The target is the plasmid mobilization relaxosome protein MobC, from Tyzzerella sp. An114.

Target sequence: MVNGRKRKSQIHFRVSEYERSIIIEKMNEVGILNMGTFLRKMALEGYIIHIDLSDIRELLRLLRRVSNNLNQFTKRAHETGNIYIDDINYLNTQFKILCKNSNDILIRLSSL

Starting minibinder: MIERLVRALRELEEDAKRIIEEIFGEARREIEREAAESGDEGSIERAWRKIRRRILRKTQKFLKKEQSVLEKFI

Modelled complex:
């Protein structure tokens, strides 16, 4: 606790007009009218959460792989005239893996 | 950013489950029904062509949407 002293230090930074409008919008949502009060509260009481982007990149790789396999499935069905149950089961399994991977990320985020 | 990512992942999971049950389940049942009722190769091929186009369109739309949404977070 700083004895007898209020704020003596300044922090100076620039924001774009868009950034300023978003800051003001967020202030209005919580009913804080003083920008210094809002920014101090966000900086002192907020969290910096590290999100592992490799999980998102892995999900993107899976989406791309499923898309490529869908194209191969369509080509085979066109060439043979046949519908293979194994192709349908494969795609179904891939979508279940997508759900699992997304849910694993969600669970990890909810534990923070 | 966390709130937006959580919302995006929930939507992905819900849409994927919907595709699993609605498109793949119904497509399989429609093919099996046509094979049992007519057995005619022309009838089965027409059913497959219609189902293939539906599956491809909905799946492509889902994959494009989710790729676009998730790319914003990296």
């Amino acid at each position: 606790m700083v004895n007898g002293r209020k704020r003596k230090s300044q922090i100076h930074f620039r924001v774009s007009e868009y950034e300023r409008s978003i800051i003001i919008e967020k202030m209005n949502e919580v009913g804080i009218l003083n920008m210094g009060t809002f920014l101090r509260k966000m900086a002192l009481e907020g969290y910096i959460i590290h999100i592992d982007l490799s999980d998102i990149r892995e999900l993107l790789r899976l989406l791309r792989r499923v898309s490529n396999n869908l194209n191969q499935f369509t080509k085979r069905a066109h060439e043979t005239g046949n519908i293979y149950i194994d192709d349908i089961n494969y795609l179904n399994t891939q979508f279940k893996i997508l759900c699992k991977n997304s849910n694993d990320i969600l669970i990890r985020l909810s534990s923070l | 950013m966390i709130e937006r990512l959580v919302r995006a992942l929930r939507e992905l999971e819900e849409d994927a489950k919907r595709i699993i049950e609605e498109i793949f389940g119904e497509a399989r049942r429609e093919i099996e029904r046509e094979a049992a009722e007519s057995g005619d190769e022309g009838s089965i091929e027409r059913a497959w062509r219609k189902i293939r186009r539906r599956i491809l369109r909905k799946t492509q739309k889902f994959l494009k949407k989710e790729q676009s949404v998730l790319e914003k977070f990296i």

All structures and all effects of sequence changes described here are computed, not measured.

## Mutant 1: F62I

F62I replaces an aromatic ring in the binder's second helix with a smaller, branched side chain. The parent, meaning the best design so far, is the starting sequence, which has no reliable placement on MobC, so F62 has no known partners. The mutation is predicted to be harmful. The mutant is also unplaced, leaving no contacts to explain the result.

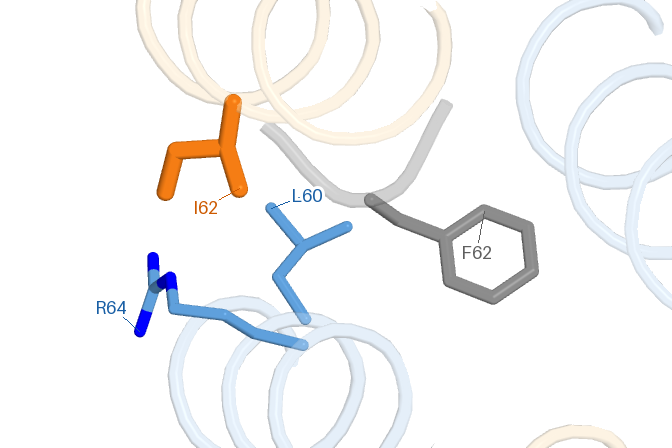
F62I near target L60 and R64, with the parent overlaid on the mutant's pose, the old side chain in gray, the new one in orange and target residues in blue. Dashes in these pictures mark polar contacts in a single prediction; the description keeps to bonds found in a majority of the models.

## Mutant 2: L9W and I20D

In the binder's first helix, L9W adds bulk and I20D introduces a negative charge. Neither original residue has assignable contacts. The modelled interaction gets weaker, and the pose remains uncertain. Tryptophan may crowd its neighbors, or aspartate may disrupt a nonpolar face, but the two effects cannot be separated.

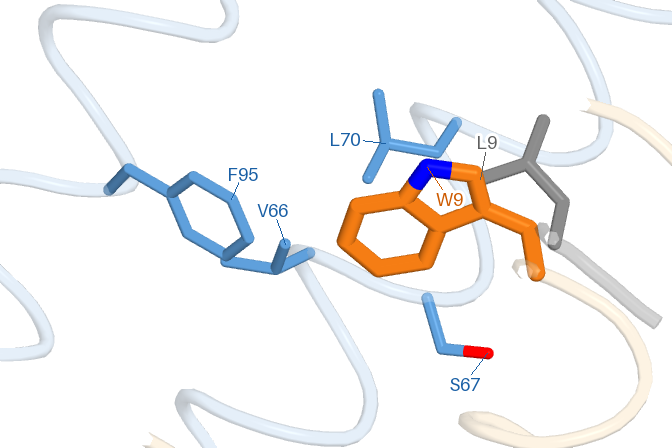
L9W with target V66, S67, L70 and F95, the parent overlaid on the mutant's pose.

## Mutant 3: L70A and E71N

These mutations shorten adjacent residues near the end of the binder's second helix, whose partners are unknown. The result is a poorer predicted binder, again without a dependable pose. Alanine offers less nonpolar surface than leucine, and asparagine lacks glutamate's charge and suits helices less well. Either change could contribute.

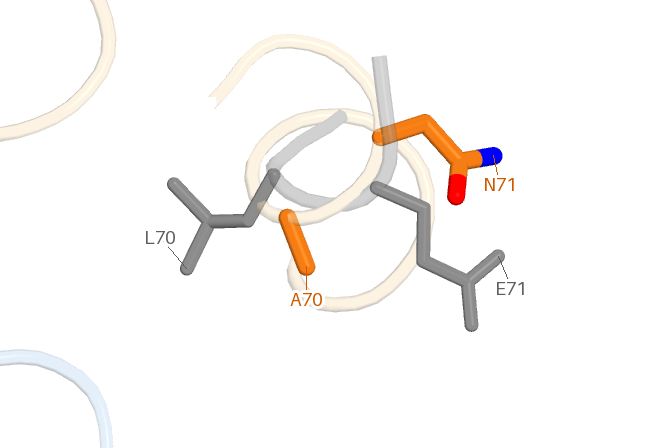
L70A and E71N, the parent overlaid on the mutant's pose, with no target residue close enough to draw.

## Mutant 4: W48F

Binder W48, in the second helix, has no established contacts. Phenylalanine keeps the position aromatic but is smaller and lacks the indole NH, a hydrogen bond donor. The change is predicted to be harmful. No clear pose emerges, though the result suggests that an aromatic ring alone does not replace tryptophan.

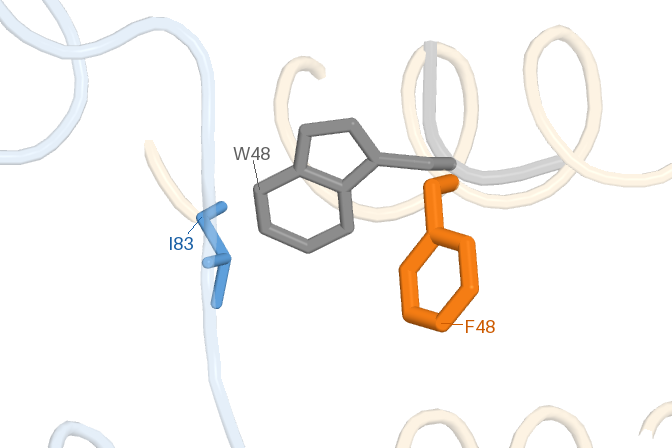
W48F beside target I83, the parent overlaid on the mutant's pose.

## Mutant 5: W48Y

Tyrosine at the same position offers both a ring and a hydrogen-bonding hydroxyl in place of the unplaced W48. The modelled interaction weakens, and the binder's location stays unresolved. Together, the two substitutions suggest that the size or geometry of the indole matters.

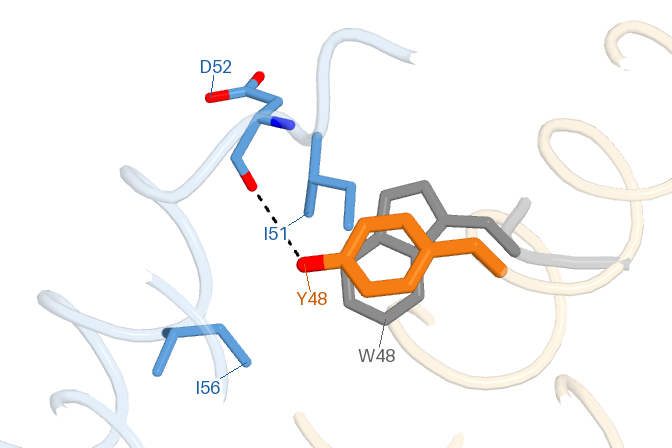
W48Y with target I51, D52 and I56, the parent overlaid on the mutant's pose.

## Mutant 6: L5F

L5F enlarges a nonpolar residue early in the binder's first helix, where no target partners can be assigned. This mutant is a poorer predicted binder than the parent. A rigid ring may fit less easily than leucine, but there is no trustworthy complex in which to check.

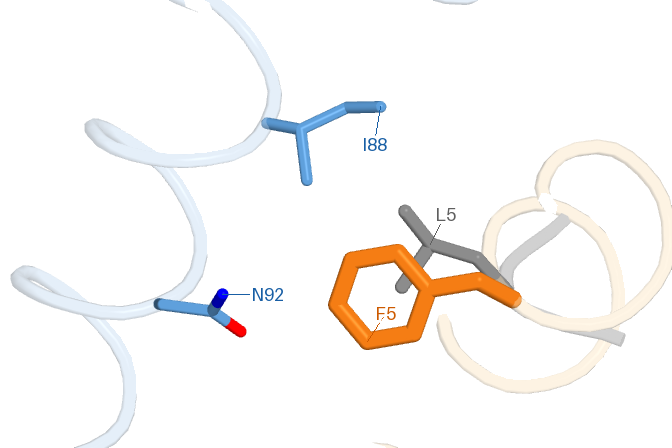
L5F near target I88 and N92, the parent overlaid on the mutant's pose.

## Mutant 7: L63K and Q67N

Binder L63 and Q67 lie one turn apart in the second helix, with no defined contacts. L63K adds a positive charge, and Q67N shortens an amide side chain. The pair is predicted to be harmful, and the pose stays uncertain. Charging a nonpolar position is one plausible cause, although asparagine's low helix preference is another.

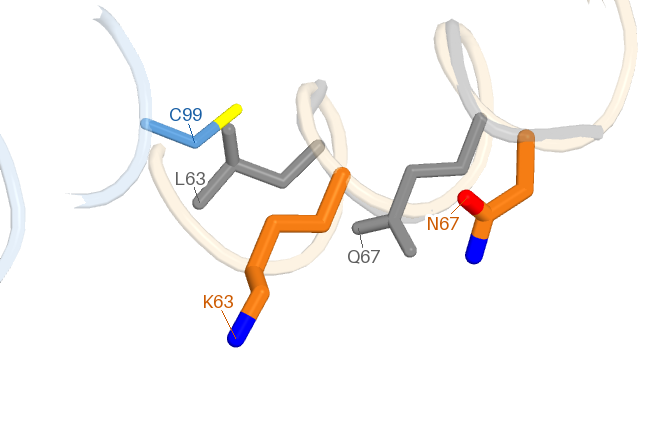
L63K and Q67N with target C99, the parent overlaid on the mutant's pose.

## Mutant 8: I19T

I19T keeps a branched side chain in the binder's first helix but makes it smaller and more polar. What I19 touches is unknown. The mutation is predicted to be harmless, with about the same result as the parent, and is not kept. Since neither design docks convincingly, this says little about what a bound helix would need here.

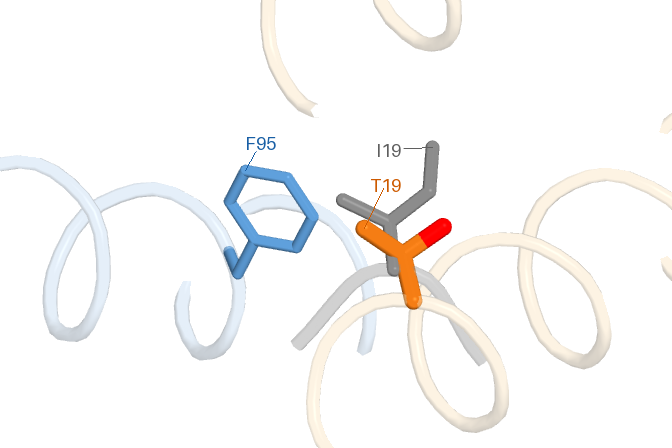
I19T beside target F95.

## Mutant 9: R10P and E13K

R10P puts proline into the binder's first helix, and E13K reverses a nearby charge. Neither old residue has a known partner. The modelled interaction gets weaker, with no reliable pose. Proline cannot donate the backbone hydrogen bond a helix needs, making it a natural suspect, but the charge reversal may also matter.

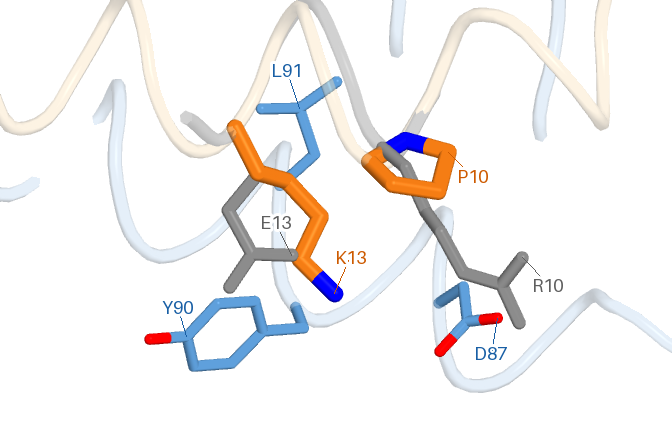
R10P and E13K with target D87, Y90 and L91, the parent overlaid on the mutant's pose.

## Mutant 10: I74M

I74 is the binder's last residue, just beyond the second helix, and its contacts are undefined. I74M makes it unbranched and more flexible while keeping it nonpolar. A poorer predicted binder results. The mutant has no settled position on MobC, so contacts offer no explanation.

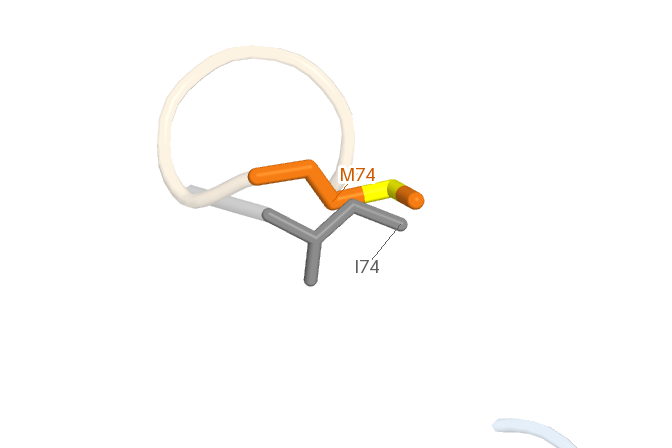
I74M, the parent overlaid on the mutant's pose, with no target residue within drawing range.

## Mutant 11: I2L and L12A

In the binder's first helix, I2L moves a side-chain branch and L12A trims a leucine to a methyl group. Neither position has assignable contacts. Together they are predicted to be harmful, and docking remains uncertain. L12A is the bigger chemical change and could leave a packing gap, but it is not tested alone.

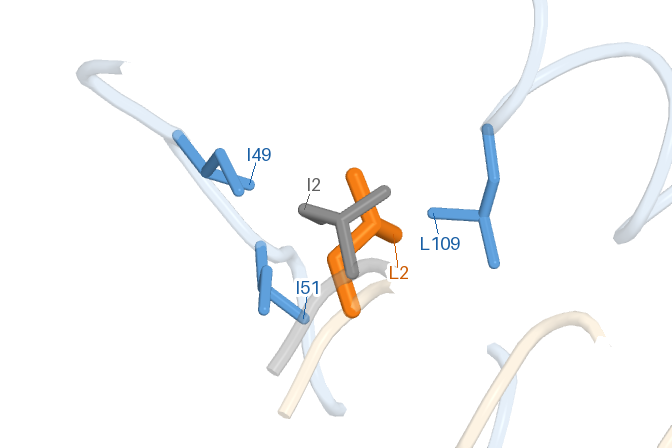
I2L among target I49, I51 and L109.

## Mutant 12: E66R and E71D

E66R reverses a charge in the binder's second helix, while E71D keeps a charge on a shorter side chain. The glutamates have no established partners. The modelled interaction is weaker, and the complex is still ill defined. Both mutants that shorten E71 fare poorly, but each carries a second mutation that could be responsible.

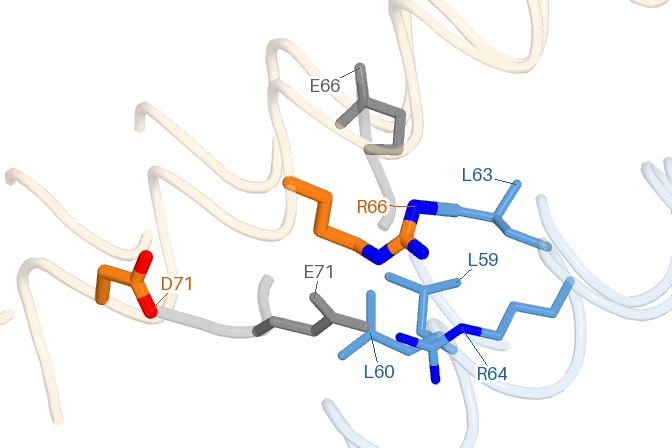
E66R and E71D with target L59, L60, L63 and R64.

## Mutant 13: I74R

I74R gives the binder's terminal residue, still without known contacts, a long, positively charged side chain. It is predicted to be harmful and yields no dependable pose. Arginine and methionine differ in polarity, yet both fall short, which hints that isoleucine's compact, branched shape is useful.

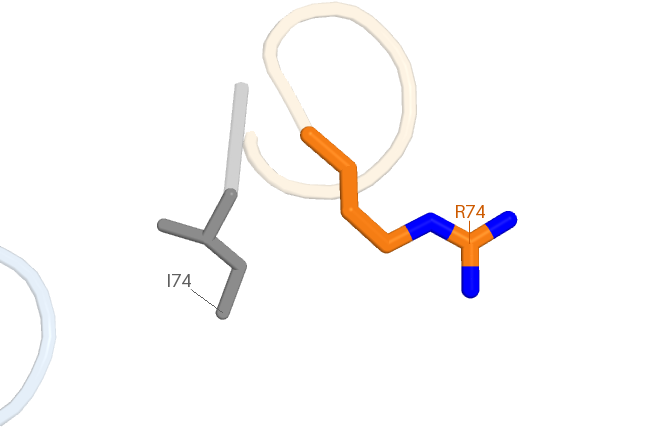
I74R, the parent overlaid on the mutant's pose, with no target residue near enough to show.

## Mutant 14: F24Y

F24Y adds a hydroxyl to a ring in the binder's first helix whose partners are undetermined. The mutant is a poorer predicted binder. Burying a hydroxyl without a hydrogen bond partner is costly, but with the pose unresolved this is only a possible reason.

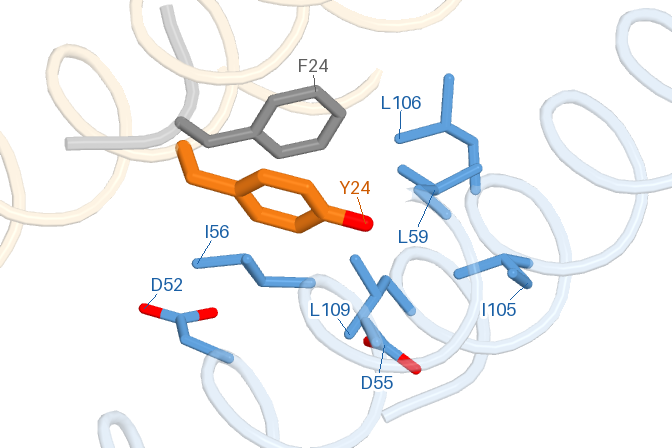
F24Y near target D52, I56, L59, I105 and L109, the parent overlaid on the mutant's pose.

## Mutant 15: I19M and L63F

I19M places a flexible nonpolar side chain in the binder's first helix, and L63F places an aromatic ring in the second. Neither old residue has defined contacts. The modelled interaction gets much stronger, and this mutant becomes the parent.

The binder now has a credible pose. Its M19 rests against target F95, while its F63 nestles among target L63, V66, L70, F95 and L98. The ring probably fills this nonpolar patch more fully than leucine can, and methionine may adapt well to the surface of target F95. Both helices thus meet at one target residue. Because the mutations arrive together, neither can be credited alone.

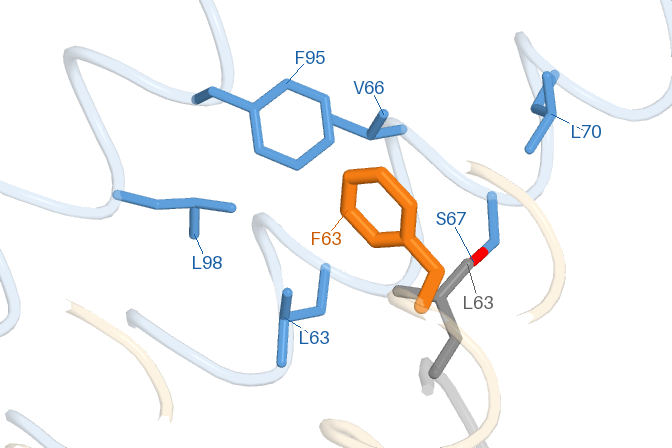
L63F among target L63, V66, S67, L70, F95 and L98.

## Mutant 16: L56D

In the new parent, L56 of the binder's second helix packs against target I83. L56D substitutes a short, negatively charged side chain. The mutation is predicted to be very harmful, and the binder no longer has a reliable pose. Aspartate probably pays heavily for shedding water beside a nonpolar surface, and it may also destabilize the helix. The parent keeps L56.

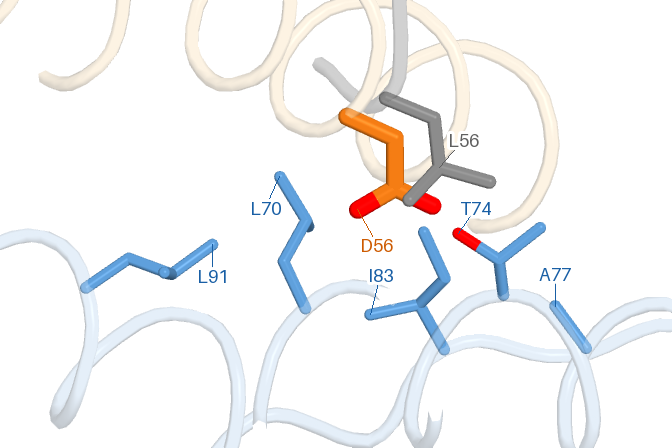
L56D with target L70, T74, A77, I83 and L91, the mutant overlaid on the parent's pose.

## Mutant 17: R52G

Binder R52, in the second helix, lies against the target loop formed by G81, N82 and I83. R52G removes its side chain entirely. The mutant is a far better predicted binder and becomes the parent.

G52 only grazes target I83, but its neighbors rearrange. Binder W48 now packs against I83 and forms a hydrogen bond to its backbone. Meanwhile, binder L56 leaves I83, and binder Q60 loses a hydrogen bond to target T74. The likely explanation is that arginine's bulk keeps the loop from settling against W48. Glycine usually destabilizes helices, but here the extra room appears to outweigh that cost. A residue that touches the target can still obstruct a better fit.

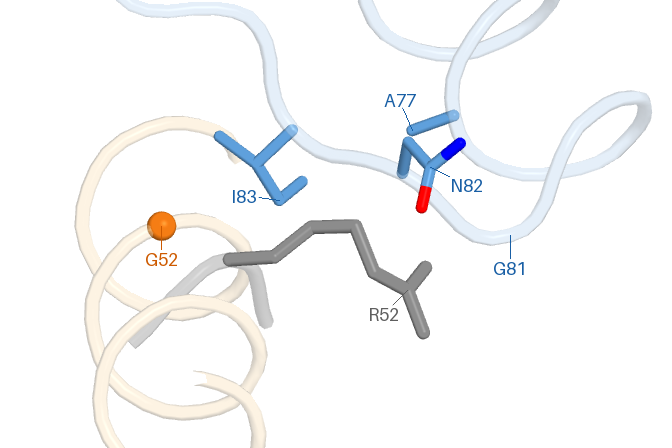
R52G beside target A77, G81, N82 and I83.

## Mutant 18: F62M

Binder F62 packs against target F95 and L98 in the current parent. F62M replaces its ring with a flexible nonpolar chain. The modelled interaction gets weaker, so F62 stays.

M62 still reaches target F95 but not L98, and binder F24 loses its packing against target I88, L91 and F95. New contacts from binder I23 to target N92 and F95, and from binder Q67 to target L60, apparently do not compensate. The ring may both span the patch and help hold the first helix in position, which would also fit the earlier result with F62I.

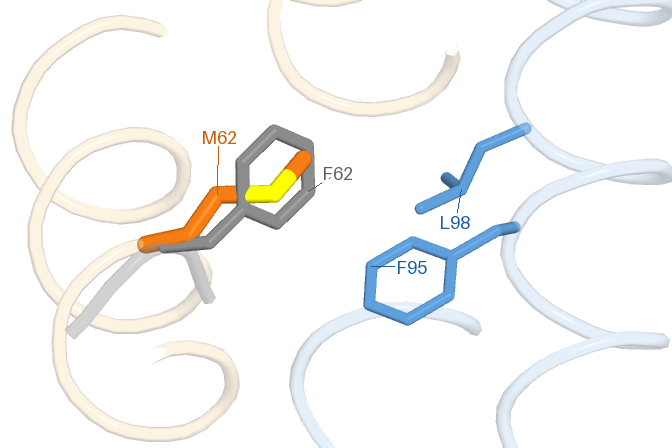
F62M with target F95 and L98.

## Mutant 19: R49Q

Binder R49, in the second helix, forms hydrogen bonds with target N82 and the backbone of target G81. R49Q substitutes a shorter, neutral side chain that can still form hydrogen bonds. The change is predicted to be harmless, leaving the modelled interaction about the same, and is not kept.

Q49 packs against target N82 and I83 and bonds to the I83 backbone. Binder R53 takes over the bond to the G81 backbone and also packs against I83. The loop seems to accept more than one arrangement of polar partners.

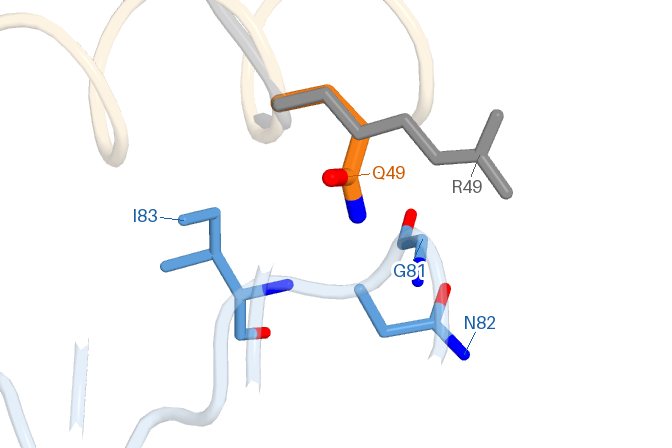
R49Q beside target G81, N82 and I83.

## What MobC wants from a binder

The best design is mutant 17, which carries I19M, R52G and L63F. It has a confidently modelled interface and is a far better predicted binder than the starting sequence.

Final sequence: MIERLVRALRELEEDAKRMIEEIFGEARREIEREAAESGDEGSIERAWRKIGRRILRKTQKFFKKEQSVLEKFI

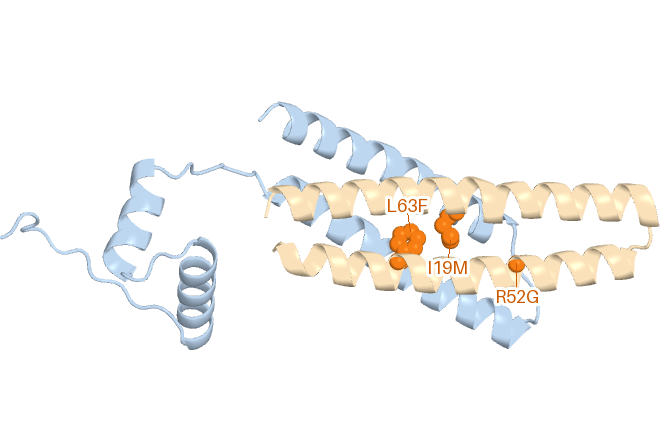
The final complex, with the target in pale blue, the binder in pale orange and side chains that differ from the start as orange spheres.

The predictions favor broad nonpolar coverage of MobC's helices, centered on target F95 and L98. Binder F62 and F63 reach both residues, while binder M19, I20, F24 and T59 also contact F95. Phenylalanine is preferred at position 62 over the aliphatic residues tried, and F63 is favored together with M19.

Aliphatic side chains extend this surface. Binder I2 meets target I49 and I51, binder L5, V6 and L9 cover the patch around target I56, L106 and L109, and binder L12 meets target L98. On the other helix, binder L56 now lies against target F73, and binder L70 and I74 flank target L60. These contacts suggest why several early mutations are unfavorable, although those were tested without a reliable pose.

At the target loop from G81 to I83, the models favor tryptophan at binder position 48, room at 52, where only glycine is tried, and a hydrogen-bonding side chain, arginine or glutamine, at 49. Other polar contacts pair binder Q60 with target N71 and binder Q67 with target S67, while binder E71 forms a salt bridge with target R64.

The predictions argue against arginine's bulk at position 52, smaller rings at 48 and charge on the nonpolar face, most clearly aspartate at 56. More tentatively, they discourage proline in the first helix, a larger ring at 5, a hydroxyl at 24 and replacement of the terminal isoleucine.